The surface covered by this binder joins the amino-terminal stretch of a DUF938 domain-containing protein from an unclassified Shewanella to nearby loops and helices, which carry both aromatic and charged side chains.

Target sequence: MTLPFSQSCENNKAPILAVIAPMLGHCTAVLEVGSGTGQHAAFFSAALSHIQWQCTEQTEYIDGLTRRVEHELRIAQEDRNNLPTPWVLDVNHWPPMATVDAIYSANTLHIMDECSGQTFIQQAAAHLPAQGQLLIYGPFKRHGAHTCESNQQFDQFLQRRDPSSGVRCLDEVSQLAQSYGLMLQSIHSLPANNLLVQFIKT

Starting minibinder, 72 residues: VAFSDAVKEEIAARLGIDPSKVDRLVDQVPDLSPALRRWFRSELMGLAGYYYQQGGDAEEKARQVEEILARF

Here is the predicted structure of the unmutated complex.
């Protein structure tokens, strides 16, 4: 059975790493929400060997993610211990867990329905300590408008397939995050008209 | 709408099949097993999203993939 694959993950992994590696220098535990194919987890955990990188996905995608993680550990042939077995995680049914130093999510917020996205922000804040980080990668609207035509077309595509999906407005996400003590720290422009957005828990 | 050789080759690469089989697979979508249909649909969703995010010349490729998705 073939491993799941995302060309977007292959294209964006190195540019994302360049941004998040300095942010995560003192972190030892990261939770990834919506790890998808596991390509980011495999790449980032190898580059950031000081971090325990906990992958998660919903039940219907967990088997493919788990196969990726097992494959990566097998081919590494080194005593690699920072890519544990993925967890099933539904943001609406967050499992009991210890706090982590940072929470990372890529290309997931725009596919959640809006209520689930709000719950994700709330639960992320609840599981971060003071100075903990929430890092979100993906397309965003800013000031109520799309930042480019390709993101507008992508948003329309999402909504044609699932009316509850959509490119979210960063201003609204930031206001919600702030209400849970997550302050917007930085915004980084990345290829494919995406942003890496950093929030810091106060 | 017919879809280009470039789109067929990308679909074939994602599915691990010969590009010459893509047209037949697309025609058979209504008759695929539920598991295979979910898998194929998932790969096409990812590809269409990828093309839309690239923008520009890739938009036409995205529309071609959406025409295939309409069969689901």
């Amino acid at each position: 059975m073939t491993l799941p694959f995302s060309q977007s993950c292959e294209n964006n992994k190195a540019p994302i790493l360049a941004v998040i590696a300095p942010m995560l220098g003192h972190c030892t535990a990261v939770l990834e929400v919506g790890s998808g194919t596991g390509q980011h987890a495999a790449f980032f955990s190898a580059a950031l060997s000081h971090i325990q990188w906990q992958c998660t996905e919903q039940t219907e995608y967990i088997d493919g993610l788990t196969r990726r993680v097992e494959h990566e550990l097998r081919i590494a042939q080194e005593d690699r211990n920072n890519l544990p077995t993925p967890w099933v995680l539904d943001v609406n049914h967050w499992p009991p867990m210890a706090t982590v130093d940072a929470i990372y999510s890529a290309n997931t917020l725009h596919i959640m329905d809006e209520c689930s996205g709000q719950t994700f922000i709330q639960q992320a804040a609840a599981h971060l300590p003071a100075q903990g980080q929430l890092l979100i990668y993906g397309p965003f609207k800013r000031h109520g408008a799309h930042t480019c035509e390709s993101n507008q077309q992508f948003d329309q595509f999402l909504q044609r397939r699932d009316p509850s999906s959509g490119v979210r407005c960063l201003d609204e996400v930031s206001q919600l995050a702030q209400s849970y003590g997550l302050m917007l720290q930085s915004i980084h422009s990345l290829p494919a008209n995406n942003l890496l957005v950093q929030f810091i828990k106060t | 709408v017919a879809f280009s050789d470039a789109v067929k080759e990308e679909i074939a690469a994602r599915l691990g099949i010969d590009p010459s089989k893509v047209d037949r697979l697309v025609d058979q979508v209504p008759d695929l097993s539920p598991a295979l249909r979910r898998w194929f649909r998932s790969e096409l969703m990812g590809l269409a999203g990828y093309y839309y995010q690239q923008g520009g010349d890739a938009e036409e490729k995205a529309r071609q993939v959406e025409e295939i998705l309409a069969r689901f």

Every verdict on binding, like every structure, came from prediction rather than measurement. Each round made replacements in the baseline, the best binder up to that point.

## Round 1

Glutamate went in place of Ala48, threonine in place of Tyr52 and proline in place of Gln53, all in helix 3 of a starting design that could not be reliably placed on the target. Weaker binding was computed. The variant's placement was also uncertain, so no contacts explained the result.

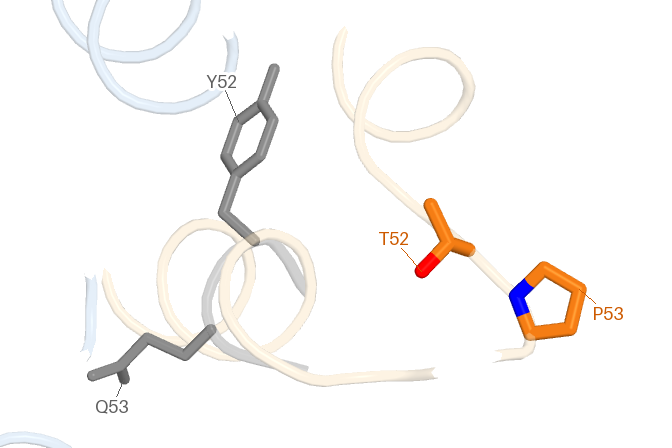
Threonine and proline in place of Tyr52 and Gln53, with the old binder overlaid on the new pose (old side chains gray, new orange; target residues, otherwise blue, are too distant to appear). Each close-up shows one of several predicted models, with close polar atoms joined by dashes; some don't hold up in repeat predictions, and the text doesn't count them.

## Round 2

Asparagine went in place of Ala70 in helix 4, whose contacts were unknown. Predicted affinity improved greatly, making this the baseline. The binder now had a defined pose, which a hydrogen bond from Asn70 to target Arg161, impossible for a methyl group, probably helped to anchor.

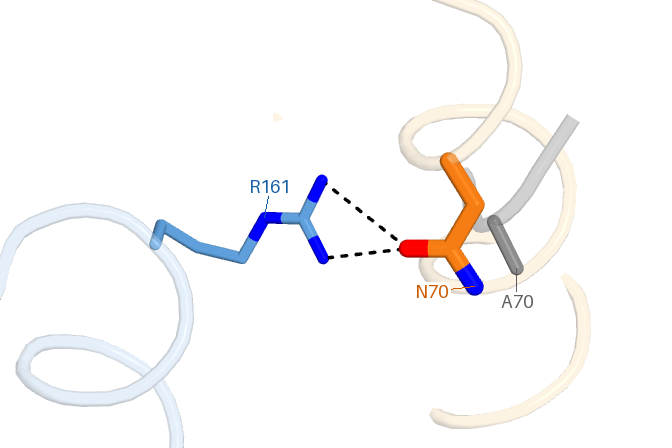
Asparagine in place of Ala70, with target Arg161.

## Round 3

Methionine went in place of Arg14 (helix 1), which grazed target Phe5, Ser6 and Gln7, and phenylalanine in place of Arg38 (helix 3), which grazed target Glu60. With both, the binder was predicted to grip better and became the baseline. Met14 found no consistent partner, while Phe38 lay against target Glu60 and Tyr61. That packing may have helped, but neither replacement was tested alone.

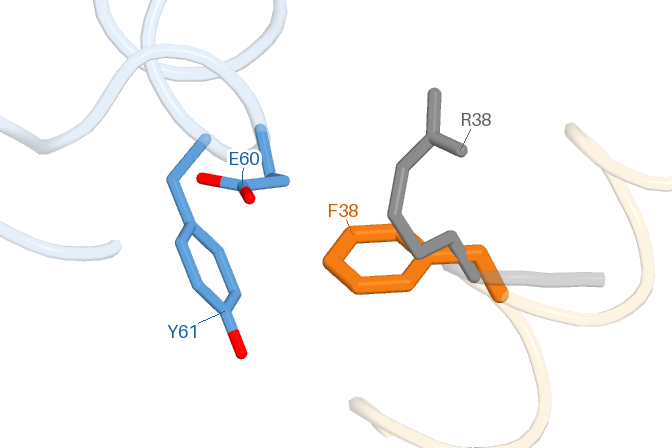
Phenylalanine in place of Arg38, with target Glu60 and Tyr61.

## Round 4

Glutamate went in place of Trp39, phenylalanine in place of Ser42 (both helix 3) and arginine in place of Glu59 (helix 4). The old residues had touched target Met1, Tyr61 (faintly) and Gln153, respectively. Tighter binding was computed, and all three replacements were kept.

Glu39 and Arg59 retained the old contacts and added salt bridges to target Arg67 and Glu149, respectively. Phe42 covered target Gly36, Thr37 and Tyr61, and binder Glu43 gained a hydrogen bond to the backbone of target Phe5. Charge pairing and fuller packing could both have contributed.

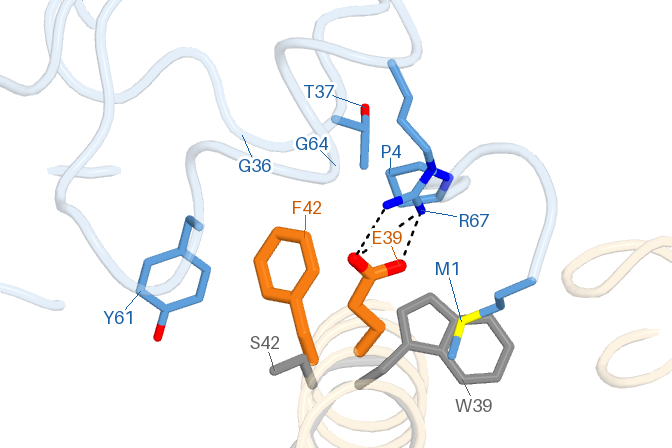
Glutamate and phenylalanine in place of Trp39 and Ser42, with target Met1, Gly36, Thr37, Tyr61 and Arg67.

## Round 5

Phenylalanine went in place of Met14, by now resting on target Phe5, and valine in place of Leu36 (helix 3), which rested on target Met1. Predicted affinity worsened. Phe14 kept its partner, but the shorter Val36 scarcely reached its own. Binder Met45 and Glu66 also lost interactions with target Arg161, suggesting a wider shift.

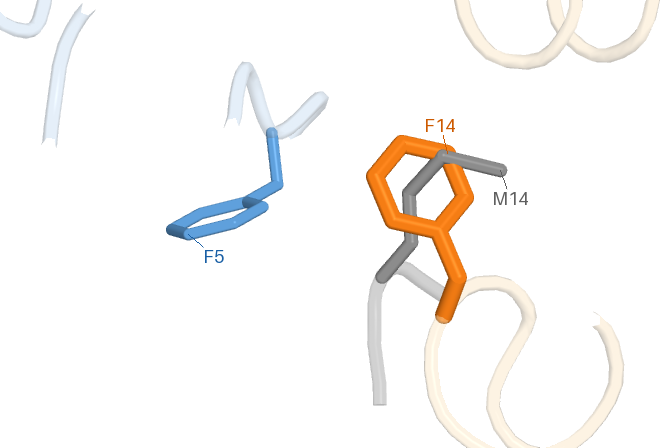
Phenylalanine in place of Met14, with target Phe5.

## Round 6

Valine went in place of Met14, lysine in place of Arg59 and proline in place of Leu69. On the target, Met14 had touched Phe5, Arg59 had met Glu149 and Gln153, and Leu69 had touched Phe157 while its backbone bonded to Arg161. The modelled grip was far worse. Val14 kept its contact, but the salt bridges from Lys59 to target Glu149 and from binder Glu66 to target Arg161 were absent. Pro69 lost both partners, perhaps because proline distorted helix 4.

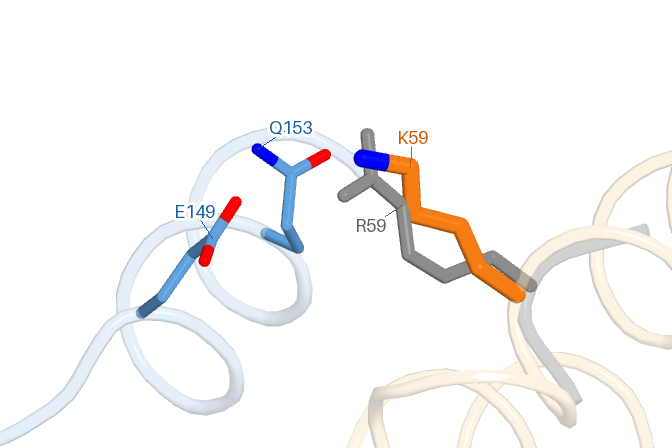
Lysine in place of Arg59, with target Glu149 and Gln153.

## Round 7

Arginine returned in place of Phe38, which lay on target Glu60 and Tyr61, and glutamate in place of Arg59, the partner of target Glu149 and Gln153. Computed binding was essentially unaltered, and the baseline stood. Arg38 kept both contacts and hydrogen-bonded to the backbone of target Glu60, while Glu59 formed no salt bridge. Either the effects offset each other or neither mattered much.

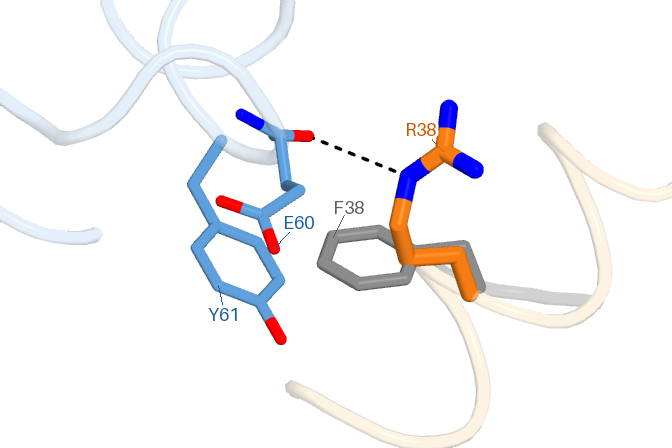
Arginine in place of Phe38, with target Glu60 and Tyr61.

## Round 8

Phenylalanine went in place of Tyr52, which sat against target Gln153, Phe154 and Phe157 and hydrogen-bonded to target Arg160. Predicted affinity fell. The ring contacts survived, but that bond vanished, as did polar links from binder Glu66 and Leu69 to target Arg161. Since only a hydroxyl was removed, it probably helped organize this polar network.

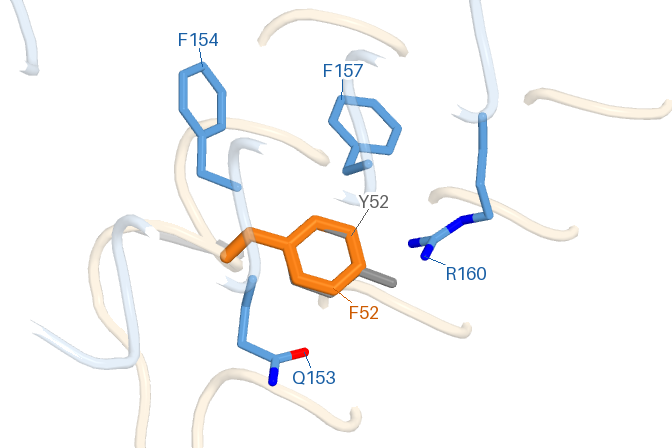
Phenylalanine in place of Tyr52, with target Gln153, Phe154, Phe157 and Arg160.

## Round 9

Tryptophan went in place of both Met14 and Ala48, which touched target Phe5 and Phe157, respectively, and asparagine in place of Gln53, which engaged target Ser150, Phe154 and Asn194. This binder was predicted to grip far worse, and no dependable pose remained. Crowding at the formerly small position 48 was one possible cause.

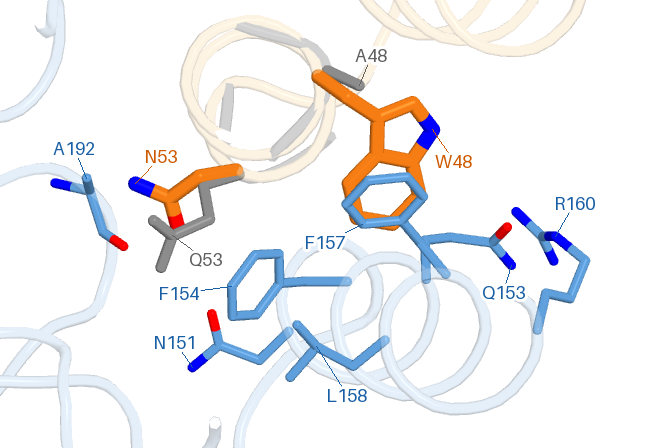
Asparagine and tryptophan in place of Gln53 and Ala48, overlaid on the baseline pose near target Phe154 and Phe157.

## Round 10

Aspartate went in place of Glu39, isoleucine in place of Tyr50 and lysine in place of Glu66. On the target, Glu39 had engaged Met1 and Arg67; Tyr50 had met Gln7, Ser8 and Asn11; and Glu66 had met Phe157, Arg160 and Arg161. Much weaker binding was computed, with no trustworthy placement. A lysine facing two arginines may have been repelled, though its effect was not isolated.

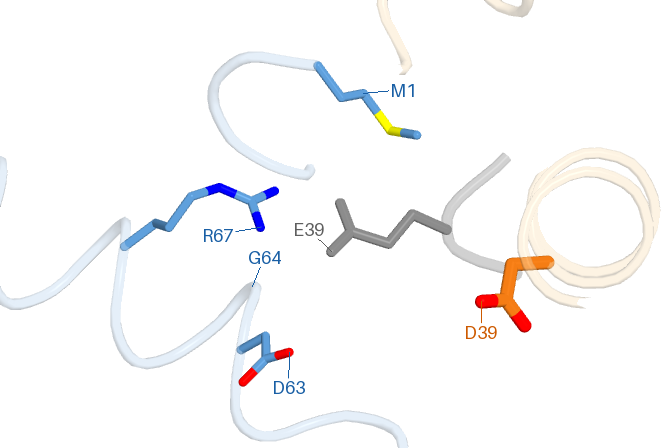
Aspartate in place of Glu39, overlaid on the baseline pose near target Met1 and Arg67.

## Round 11

Valine went in place of Leu15 (helix 1), which brushed target Thr2, and tyrosine in place of Leu69, which contacted target Phe157 and Arg161. Predicted affinity dropped sharply. Val15 kept its faint contact. Tyr69 lay only against target Arg161, which lost its bonds to binder Glu66 and Asn70, possibly displaced by the larger ring.

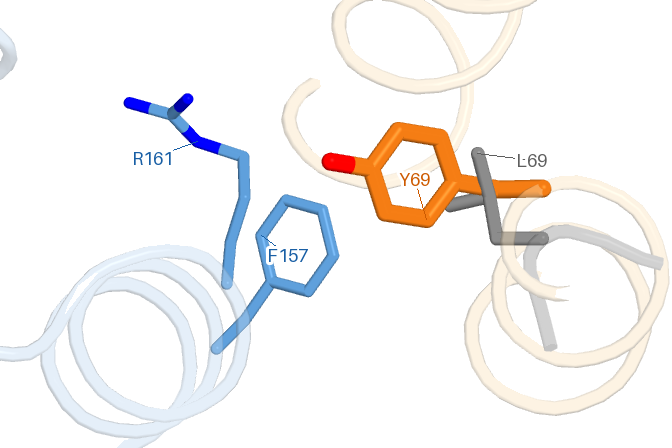
Tyrosine in place of Leu69, with target Phe157 and Arg161.

## Round 12

Arginine went in place of Glu39, the partner of target Met1 and Arg67, and threonine in place of Asn70, the partner of target Arg161. With these, the expected grip was far worse. Arg39 traded its contacts for a hydrogen bond to target Thr2, and Thr70 held nothing steadily. Losing two polar anchors was the likely cost.

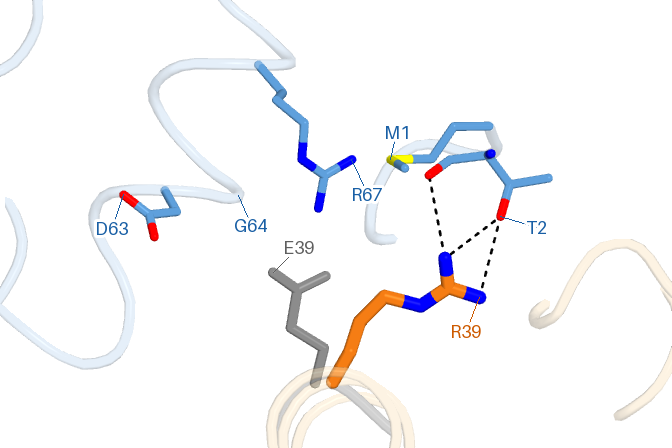
Arginine in place of Glu39, with target Met1, Thr2 and Arg67.

## Round 13

Lysine went in place of Phe38, which covered target Glu60 and Tyr61, and tyrosine in place of Glu39, which met target Met1 and Arg67. Computed binding was much weaker. Of those target partners, only Glu60 and Met1 remained, and polar links to target Arg161 also broke. Lost packing and charge pairing plausibly acted together.

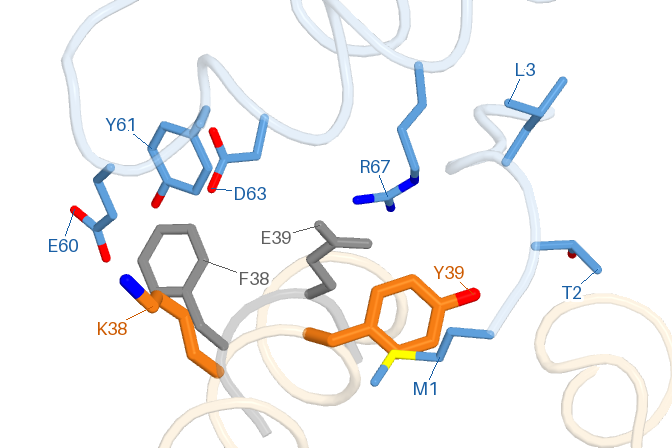
Lysine and tyrosine in place of Phe38 and Glu39, with target Met1, Glu60, Tyr61 and Arg67.

## Round 14

Glutamine went in place of Leu15, aspartate in place of Glu39 and asparagine in place of the loop residue Gly55. Leu15 had skimmed target Thr2, Glu39 had engaged target Met1 and Arg67, and Gly55 had skimmed target Ser150. Predicted affinity worsened greatly, and the pose became uncertain. Aspartate, shared with round 10, may have been too short for the salt bridge, but was never tried alone.

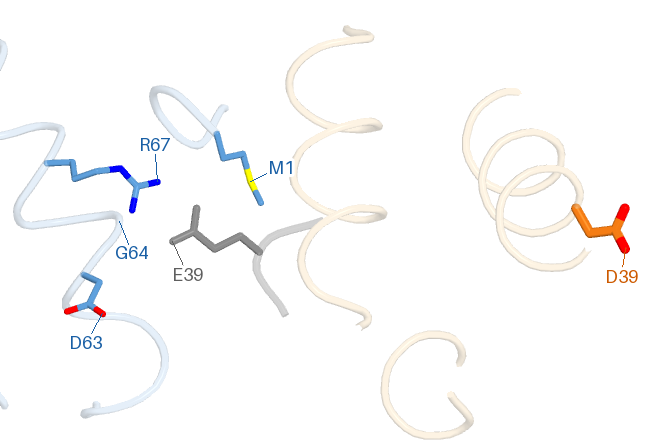
Aspartate in place of Glu39, superimposed on the baseline pose beside target Met1 and Arg67.

## Round 15

Threonine went in place of Gln53, which rested on target Phe154 and made a hydrogen bond to target Asn194 and a backbone one to target Ser150. The binder was predicted to grip less well. Thr53 kept the packing but neither bond, suggesting that glutamine's long reach and amide mattered.

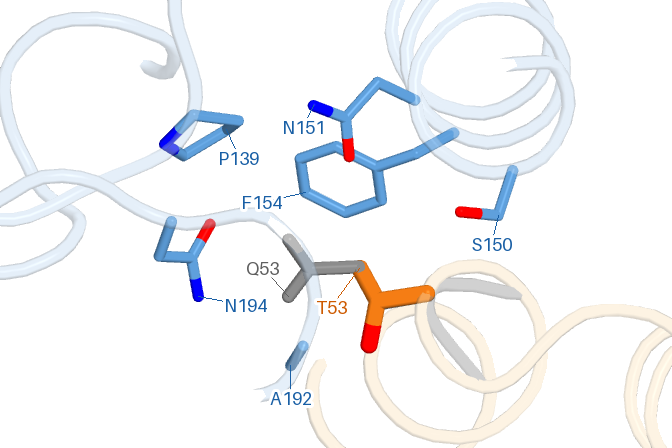
Threonine in place of Gln53, with target Ser150, Phe154 and Asn194.

## Round 16

Aspartate went in place of Glu43, which contacted target Pro4 and Phe5, and tyrosine in place of Leu69, which contacted target Phe157 and Arg161. Far weaker binding was computed. Asp43 kept the hydrogen bond but left target Pro4. As in round 11, target Arg161 lost its bonds to binder Glu66 and Asn70, casting suspicion on Tyr69.

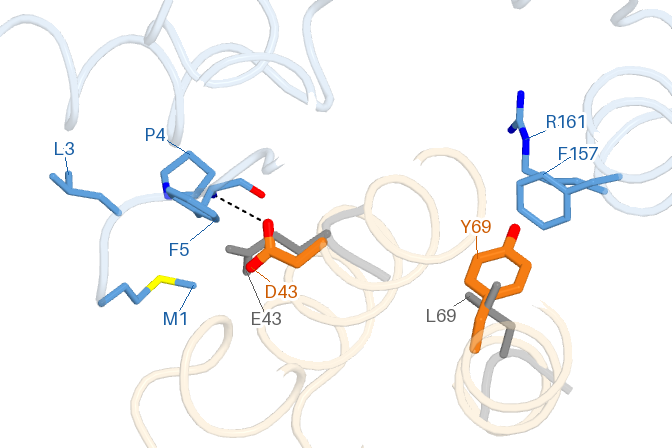
Aspartate and tyrosine in place of Glu43 and Leu69, with target Pro4, Phe5, Phe157 and Arg161.

## Round 17

Glutamine went in place of Glu10 (helix 1), which hardly reached target Gln7, and phenylalanine in place of Leu36, which rested on target Met1. Predicted affinity improved, and both were kept. Gln10 hydrogen-bonded to target Gln7, whereas Phe36 only brushed target Met1. The new bond offered a plausible reason, although the two effects were not separated.

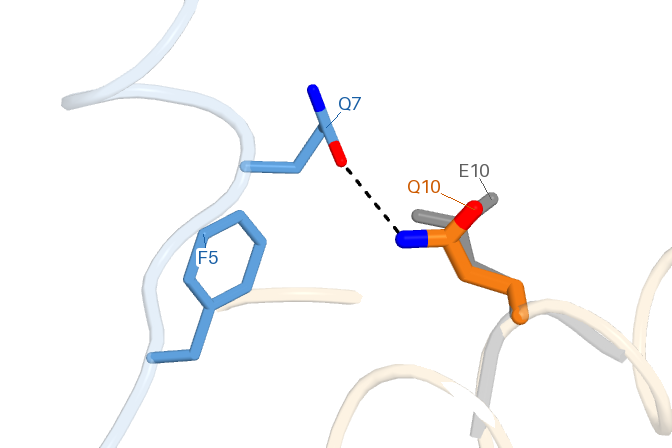
Glutamine in place of Glu10, with target Phe5 and Gln7.

## What the target wants

The round 17 design was the best overall, with predicted binding far stronger than at the start. It carried the replacements from rounds 2, 3, 4 and 17.

Final sequence: VAFSDAVKEQIAAMLGIDPSKVDRLVDQVPDLSPAFRFEFRFELMGLAGYYYQQGGDAREKARQVEEILNRF

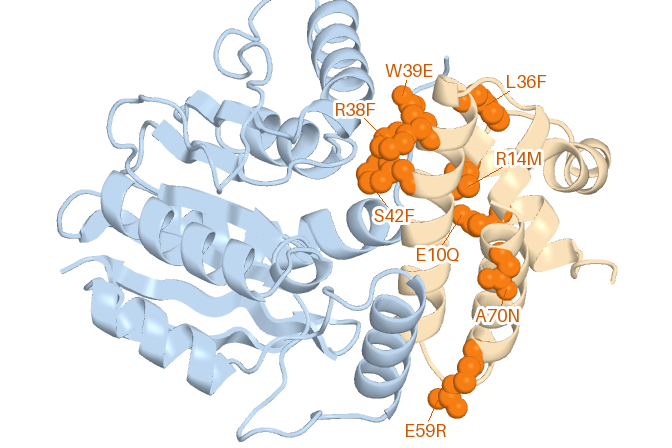
The final complex, with the target pale blue, the binder pale orange and side chains that differ from the start as orange spheres.

Around the target's helix bearing Phe154, Phe157, Arg160 and Arg161, the predictions favored hydrophobic packing edged with polar bonds. Single replacements supported the binder's Asn70 amide, Tyr52 hydroxyl and long Gln53 amide. Combined replacements suggested a small residue at binder position 48, an acid at 66 and leucine at 69.

Across the rest of the site, they favored designs with glutamate at 39 facing target Arg67, phenylalanine at 42 against target Tyr61, and the hydrogen-bonding Gln10, Glu43 and Tyr50 along the target's amino-terminal stretch. Binder positions 38 and 59 tolerated a joint return to their starting residues.

The predictions disfavored designs that shortened or removed the acid at 39, reversed the charge at 66, added bulk at 48, or put proline or tyrosine at 69. A recurring feature of the poorer variants was the loss of polar bonds to target Arg161.